Designing a minibinder against GspF

The target is a sequence from Pseudomonadota listed as general secretion pathway protein GspF, possibly a single domain of it. Its site combines a helical stretch, where acidic and hydrophobic side chains mingle, with a second patch of loop and helix farther along the chain.

Target sequence: MLSNNKIVRAHSSDEYIDMIKQALDETFDLRQAIEFDEEFLADARPLVDAIEIALKALYESMKAGNYEFATGDLPYMAEMKKYHESMVPFRYLLKRINETHNKGLELEPS

Starting binder, 93 residues: SRRRERRRRLREFMEEIEGFSDEELEEKIAEVAREARELASELSPEYEKPVRALFKMAMSALENGDYGFAAELLFRFKLRIEEVLEEEAERRR

All structures and binding outcomes here come from computational prediction, not measurement. Each round mutates the binder and compares it with the reference, the best design so far.

We begin with Leu43Gln/Lys56Tyr. Leu43, in a loop, grazes target Phe36, while Lys56 on helix 3 pairs with target Glu26 and rests on Pro89. The predicted effect is strongly unfavorable. Gln43 finds no steady partner, Tyr56 keeps only the proline, and binder Asn64 loses its hydrogen bond to target Ser86. The lost salt bridge or the new polarity near Phe36 could contribute, but the two cannot be separated.

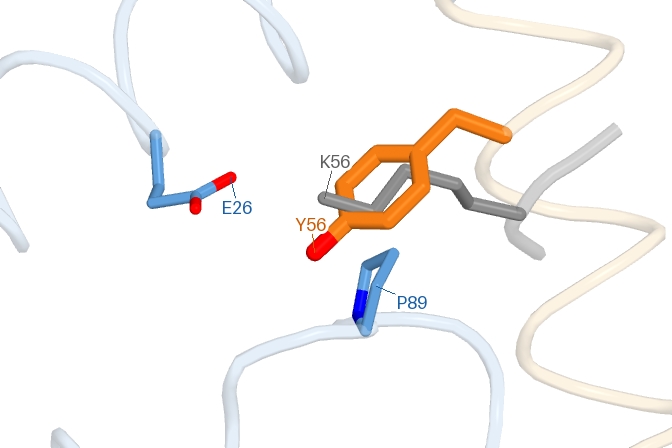
Lys56Tyr beside target Glu26 and Pro89, with the old side chain gray, the new one orange and target residues blue. In every panel, a dashed line is a polar contact in that particular model; the description keeps to bonds found in a majority of the models.

Met57His replaces a helix 3 side chain lying against target Leu41 and Met87. Binding is predicted to be impaired. The histidine hydrogen-bonds to the target backbone at Ser86 and Met87 and packs against Met87 and Pro89, but leaves Leu41. Those bonds probably do not repay the cost of burying a polar ring among hydrophobic groups.

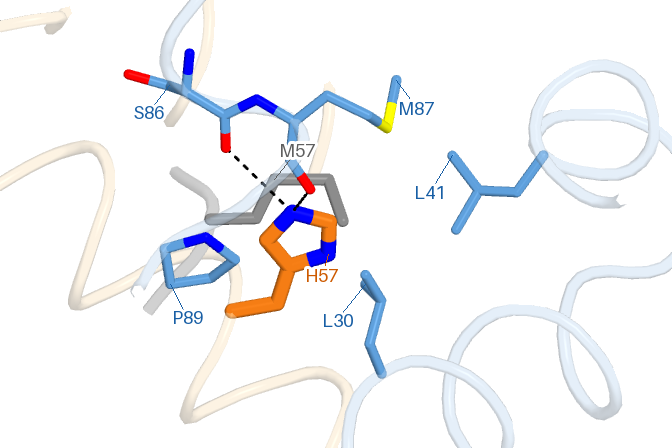
Met57His with target Leu41, Ser86, Met87 and Pro89.

Arg7Tyr, on helix 1, changes an arginine that forms a salt bridge with target Glu39. The modelled grip is about as tight as the reference's. Tyr7 makes no lasting contact, so this bridge seems dispensable, perhaps because binder Arg6 also pairs with Glu39.

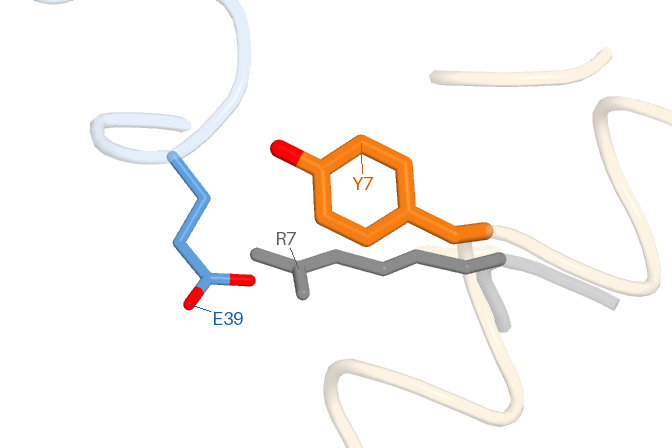
Arg7Tyr near target Glu39.

Leu43Met/Arg80His alters the loop leucine at the edge of target Phe36 and a helix 4 arginine that lies on Phe36 and Asp37, hydrogen-bonding to the former's backbone. This variant is expected to bind far more weakly. Met43 packs on Phe36 and His80 keeps the arginine's contacts, but binder Arg6 loses Asp37 and Ile81 loses Phe36. These changes hardly explain so large a drop, and neither mutation can be singled out.

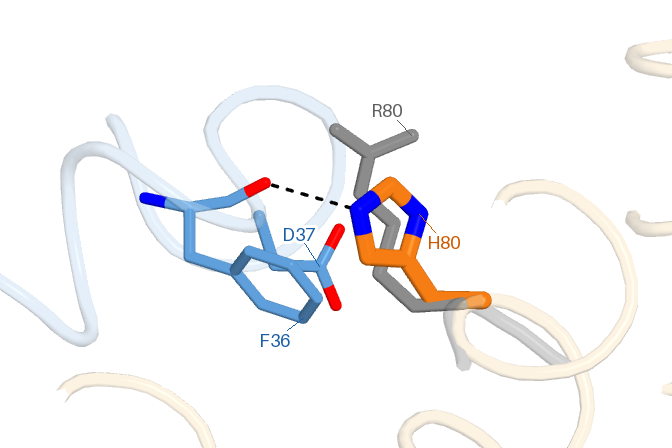
Arg80His against target Phe36 and Asp37.

Next is Lys49Arg/Phe69Leu. Lys49 on helix 3 only brushes target Gln32, and Phe69 on helix 4 covers target His84 and Ser86. With both mutations, the predicted hold tightens, and this becomes the reference. Arg49 reaches target Phe28 and forms a salt bridge with Asp29, while Leu69 retains just His84. Arginine plausibly suits that acidic surface, though the credit belongs to the pair.

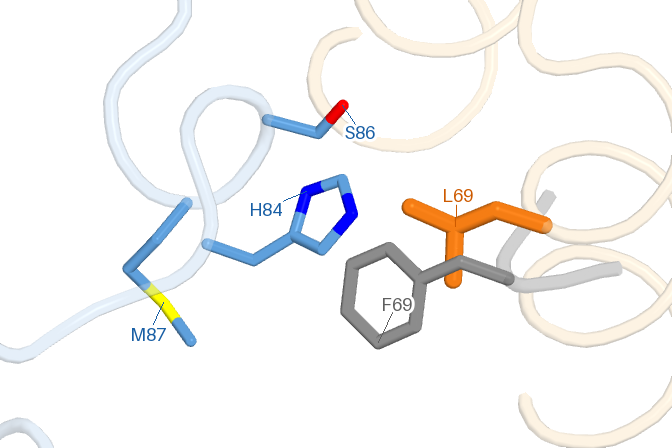
Phe69Leu with target His84, Ser86 and Met87.

Asn64Leu changes a helix 3 residue that, having lost its hydrogen bond in the last round, now only skims target Glu85 and Ser86. The computed effect is favorable, and Leu64 is carried forward. It packs against both residues and target Arg91. An amide with no partner has probably given way to useful nonpolar contact, since even charged side chains offer carbon stems to lean on.

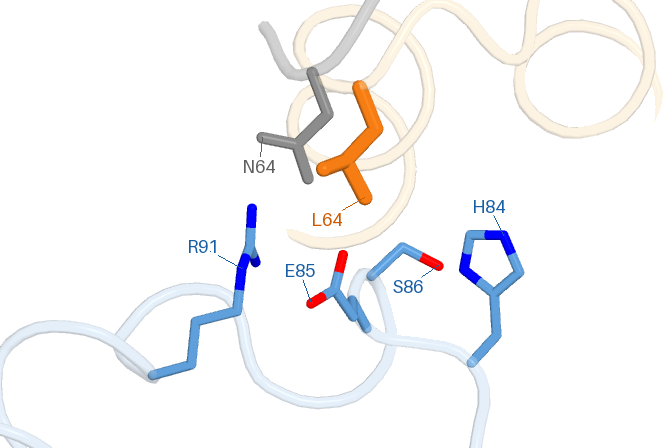
Asn64Leu among target Glu85, Ser86 and Arg91.

Ala53Met lengthens a helix 3 side chain that touches only target Asp29 in the reference. Predicted binding improves, giving a new reference. Met53 contacts target Asp29, Leu30, Ala33, Pro89 and Phe90, and binder Met57 now reaches Pro89 too. The methionine apparently fills a hydrophobic hollow between the target's helix and loop that alanine left empty.

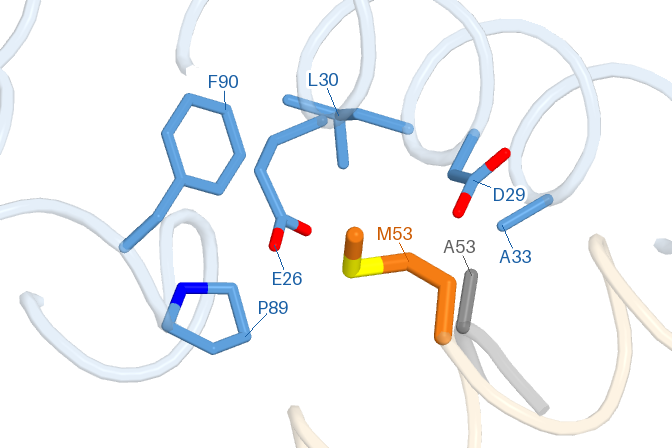
Ala53Met with target Asp29, Leu30, Ala33, Pro89 and Phe90.

Pro50Lys/Ile81Ala involves two residues on target Phe36, the proline from helix 3, which also touches target Gln32, and the isoleucine from helix 4. The model has this binder gripping more loosely than the reference. Lys50 keeps the packing and adds a hydrogen bond to Gln32 and a salt bridge to target Glu35, but Ala81 scarcely reaches Phe36, and binder Met57 loses target Met87. Thinner hydrophobic packing may outweigh the polar gains.

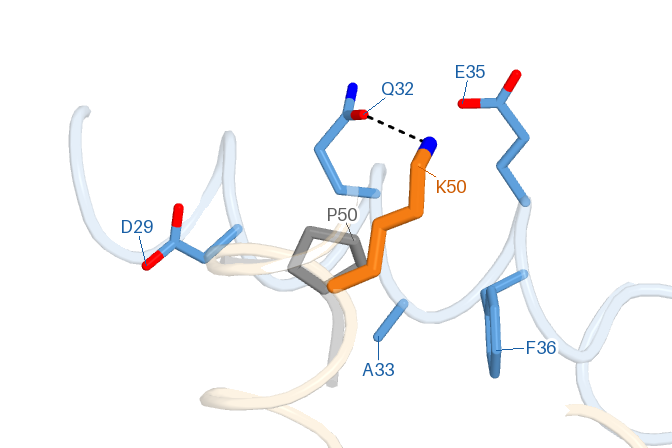
Pro50Lys with target Gln32, Glu35 and Phe36.

Tyr47Arg/Ile81Lys also changes two side chains that rest on target Phe36, one each from helices 3 and 4. Much weaker binding is expected. Neither new residue holds a steady contact, although binder Arg76 picks up target Asp37. Most likely the aromatic ring is poorly served when two of its nonpolar neighbours become charged and prefer water.

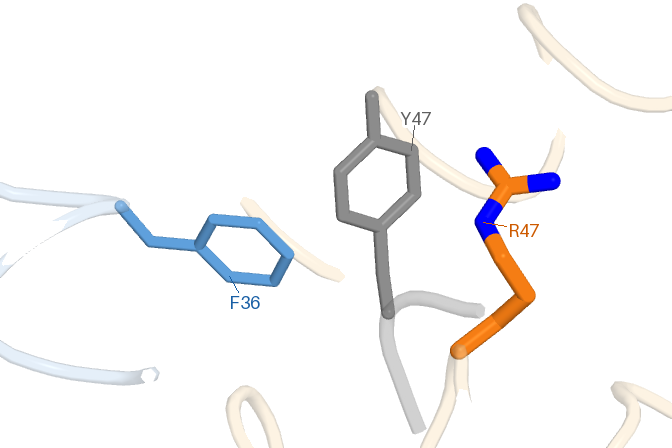
Tyr47Arg beside target Phe36.

In Lys56Leu/Arg76Thr, the lysine pairs with target Glu26 and touches Pro89, and the helix 4 arginine lies on target Phe40. The predicted hold stays level, so the reference stands. Both replacements keep the packing, and binder Arg52 takes over the Glu26 salt bridge. Lys56 is thus replaceable here, perhaps because a neighbour supplies the charge.

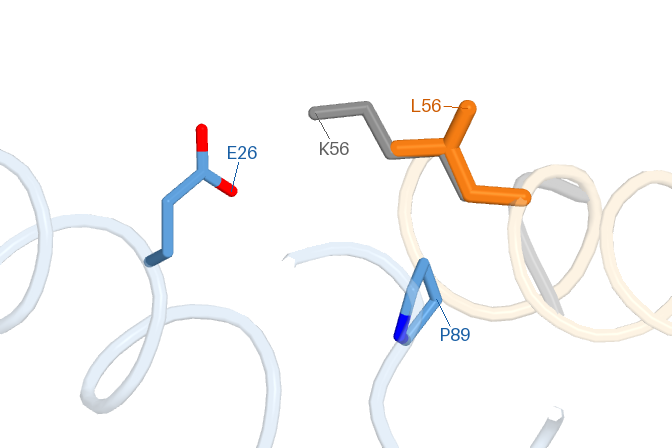
Lys56Leu with target Glu26 and Pro89.

Leu69Asn puts an amide where leucine leans on target His84. The computed effect is neutral. Asn69 hydrogen-bonds to target Ser86 instead, while at target Phe40 binder Leu73 and Phe77 drop away and Leu10 moves in. These exchanges seem to balance.

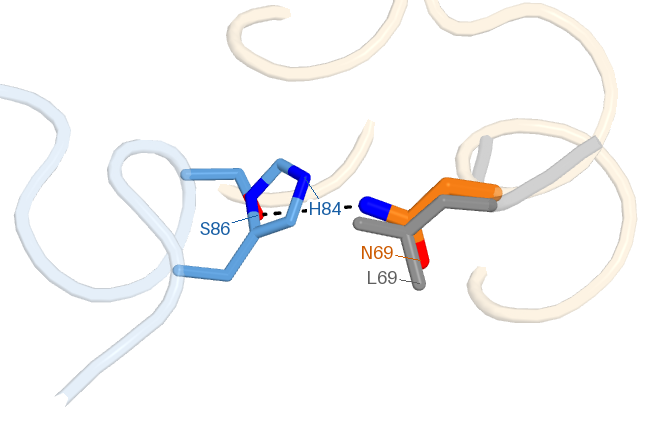
Leu69Asn near target His84 and Ser86.

Met53Phe tests the side chain wedged among target Asp29, Leu30, Ala33, Pro89 and Phe90. Modelled binding is essentially unchanged, and methionine stays. The ring reaches the same residues, though binder Met57 loses target Leu41. The hollow seems to reward hydrophobic bulk without insisting on one shape.

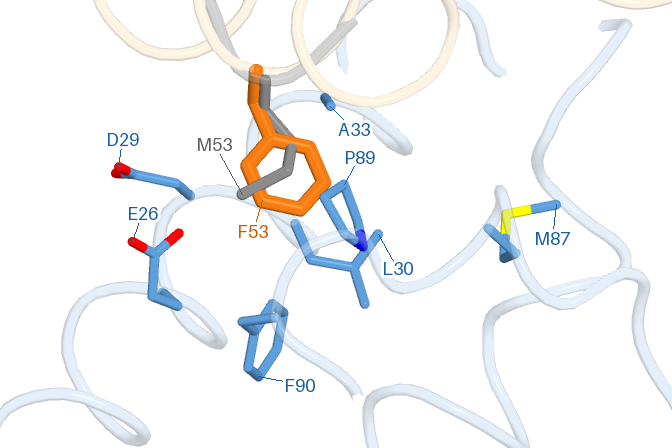
Met53Phe with target Asp29, Leu30, Ala33, Pro89 and Phe90.

Arg6Tyr/Pro50Gly replaces a helix 1 arginine bridging to target Asp37 and Glu39, and the proline on target Gln32 and Phe36. The predicted grip roughly matches the reference's. Tyr6 has no steady partner and Gly50 only skims the surface, but binder Leu43 settles against Phe36, which may compensate.

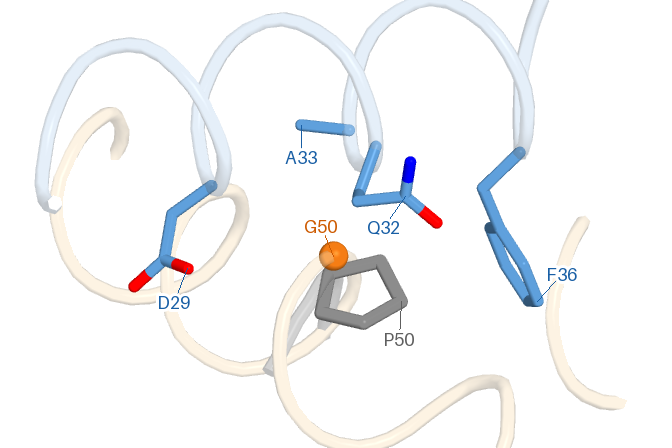
Pro50Gly with target Asp29, Gln32, Ala33 and Phe36.

Met57Ile/Ile81Phe changes the methionine on target Leu41, Met87 and Pro89 and the isoleucine on target Phe36. Binding is expected to be on par with the reference. Ile57 keeps Met87 and Pro89, and Phe81 keeps Phe36, although binder Val51 loses it. Since Ile57 also gives up Leu41, the earlier histidine probably suffered more from its polarity than from that lost contact.

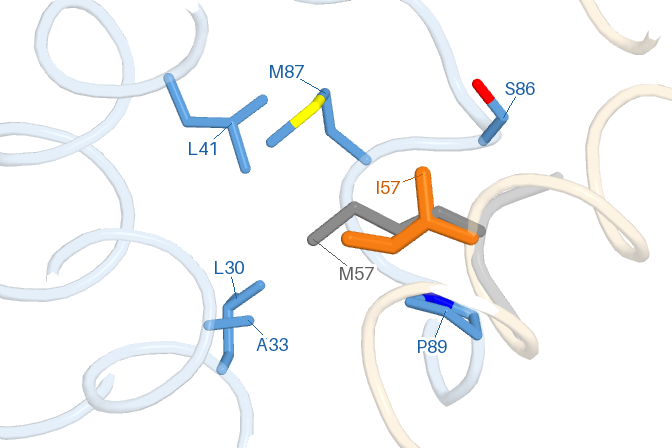
Met57Ile with target Leu41, Met87 and Pro89.

Leu69Thr returns to the leucine on target His84. The modelled hold neither tightens nor loosens. Thr69 only grazes His84 and Ser86, and packing on target Phe40 passes from binder Leu73 and Phe77 to Arg6 and Leu10. Close contact at position 69 appears optional.

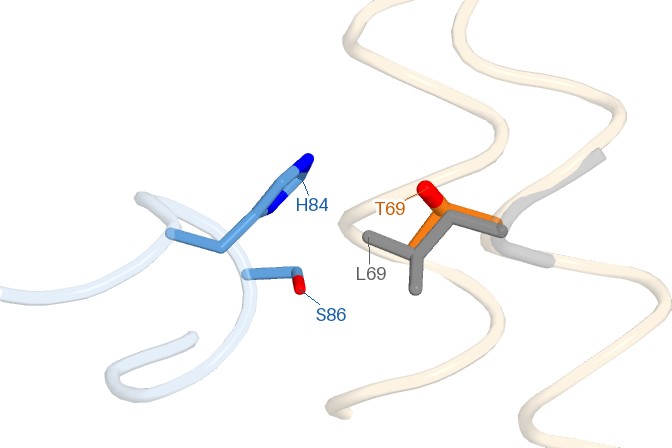
Leu69Thr near target His84 and Ser86.

Arg7Tyr/Arg49His exchanges two arginines. Arg7 pairs with target Glu39, while Arg49 now bridges to target Asp25 and Asp29 and lies on Phe28. The predicted effect is neutral. Tyr7 again lacks a partner, and His49 merely packs on Asp29. With all those salt bridges gone at no evident cost, we should hesitate to credit them for the gain from Lys49Arg/Phe69Leu.

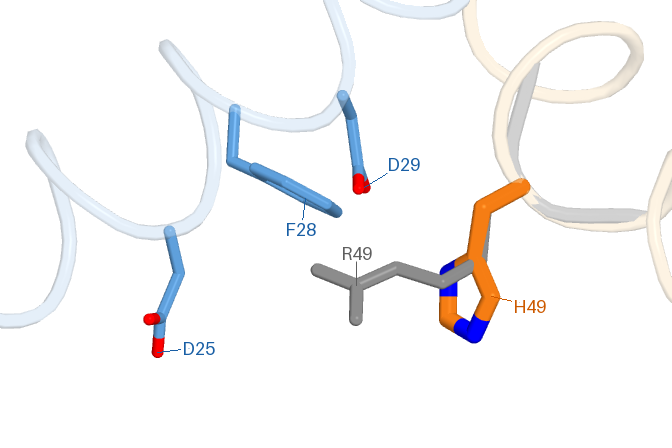
Arg49His with target Asp25, Phe28 and Asp29.

Arg6Tyr/Tyr47His alters the arginine paired with target Asp37 and Glu39 and the tyrosine on target Phe36. Computed binding is about the same. Tyr6 makes no lasting contact, but binder Arg76 takes up Asp37, and His47 stays on Phe36. A ring at position 47 may be enough, as it keeps a contact that arginine did not.

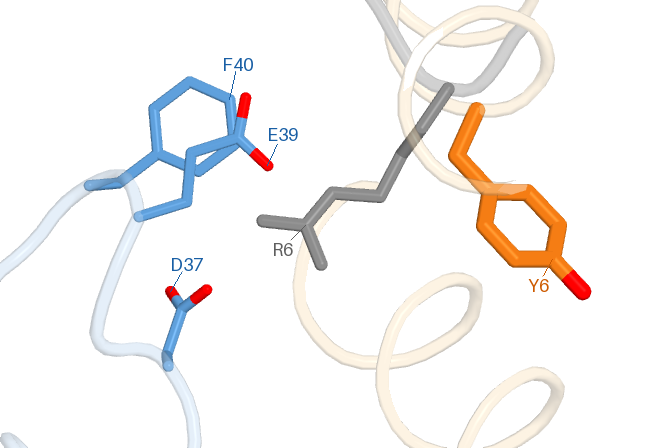
Arg6Tyr near target Asp37, Glu39 and Phe40.

Pro50Gly alone removes the ring touching target Gln32 and Phe36. The binder is predicted to grip about as tightly as the reference. Again the glycine makes only glancing contact and binder Leu43 closes on Phe36, suggesting that a neighbour can cover for the proline.

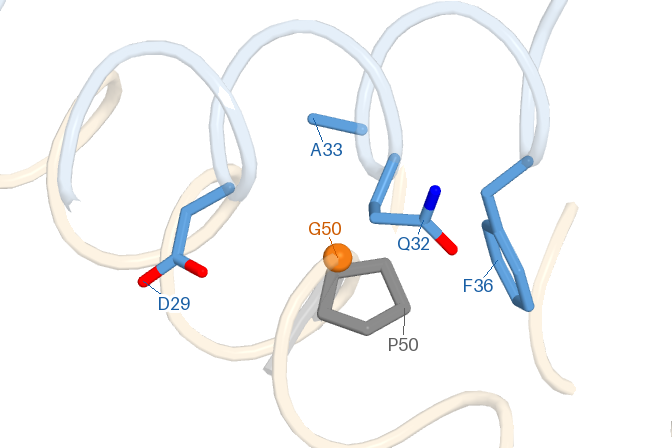
Pro50Gly with target Asp29, Gln32, Ala33 and Phe36.

Leu64Ile/Leu69Tyr changes the leucine on target Glu85, Ser86 and Arg91 and the one on target His84. Expected binding is comparable to the reference's. Both replacements keep the same partners, so the exact shape of these side chains seems to matter little.

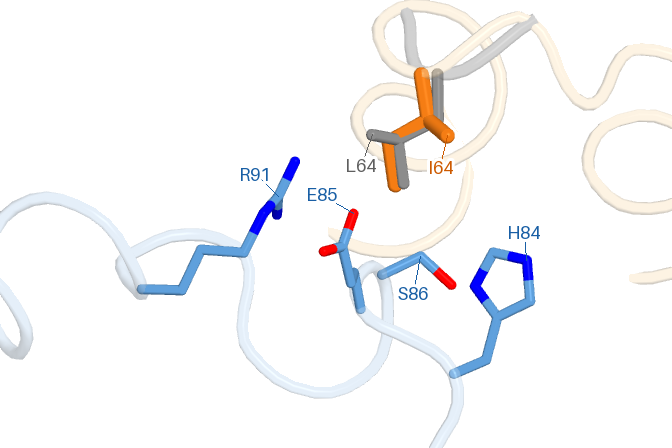
Leu64Ile with target Glu85, Ser86 and Arg91.

The best design overall is therefore the one carrying Lys49Arg/Ala53Met/Asn64Leu/Phe69Leu. It is predicted to bind far better than the start, and its interface is modelled with confidence.

Final binder: SRRRERRRRLREFMEEIEGFSDEELEEKIAEVAREARELASELSPEYERPVRMLFKMAMSALELGDYGLAAELLFRFKLRIEEVLEEEAERRR

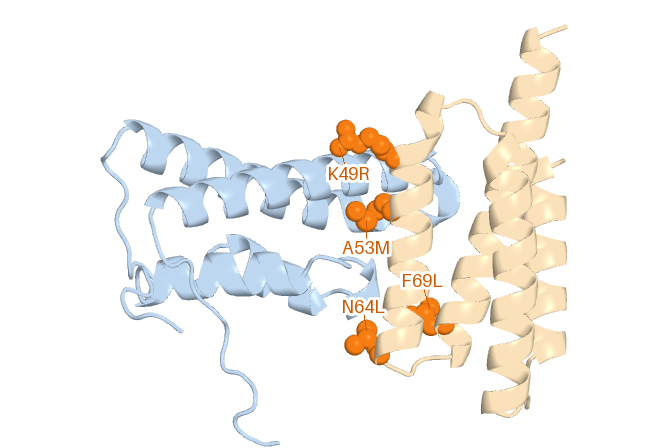
The final complex, with the target pale blue, the binder pale orange and side chains that differ from the start as orange spheres.

What the predictions favor against this target is chiefly hydrophobic coverage from helices 3 and 4. Binder position 53 wants a large nonpolar side chain, methionine or phenylalanine, between target Leu30, Ala33, Pro89 and Phe90. Position 57 prefers methionine or isoleucine against target Met87 and Pro89, and position 64 leucine or isoleucine along target Glu85, Ser86 and Arg91. Target Phe36 should stay enclosed by binder Tyr47, Val51, Leu54, Arg80, Ile81 and Val84, with a ring at 47 and hydrophobic bulk at 81 the safest choices.

Position 69 accepts varied chemistry, position 50 tolerates glycine, and the salt bridges from positions 6, 7, 49 and 56 can each be given up without predicted loss. The predictions argue against histidine at 57, against charging or thinning the cluster around target Phe36, and against trading packing for polar contacts. Binder Leu43 and Arg80 are best left alone, since every variant changing them fared much worse in the model, though neither was tested by itself.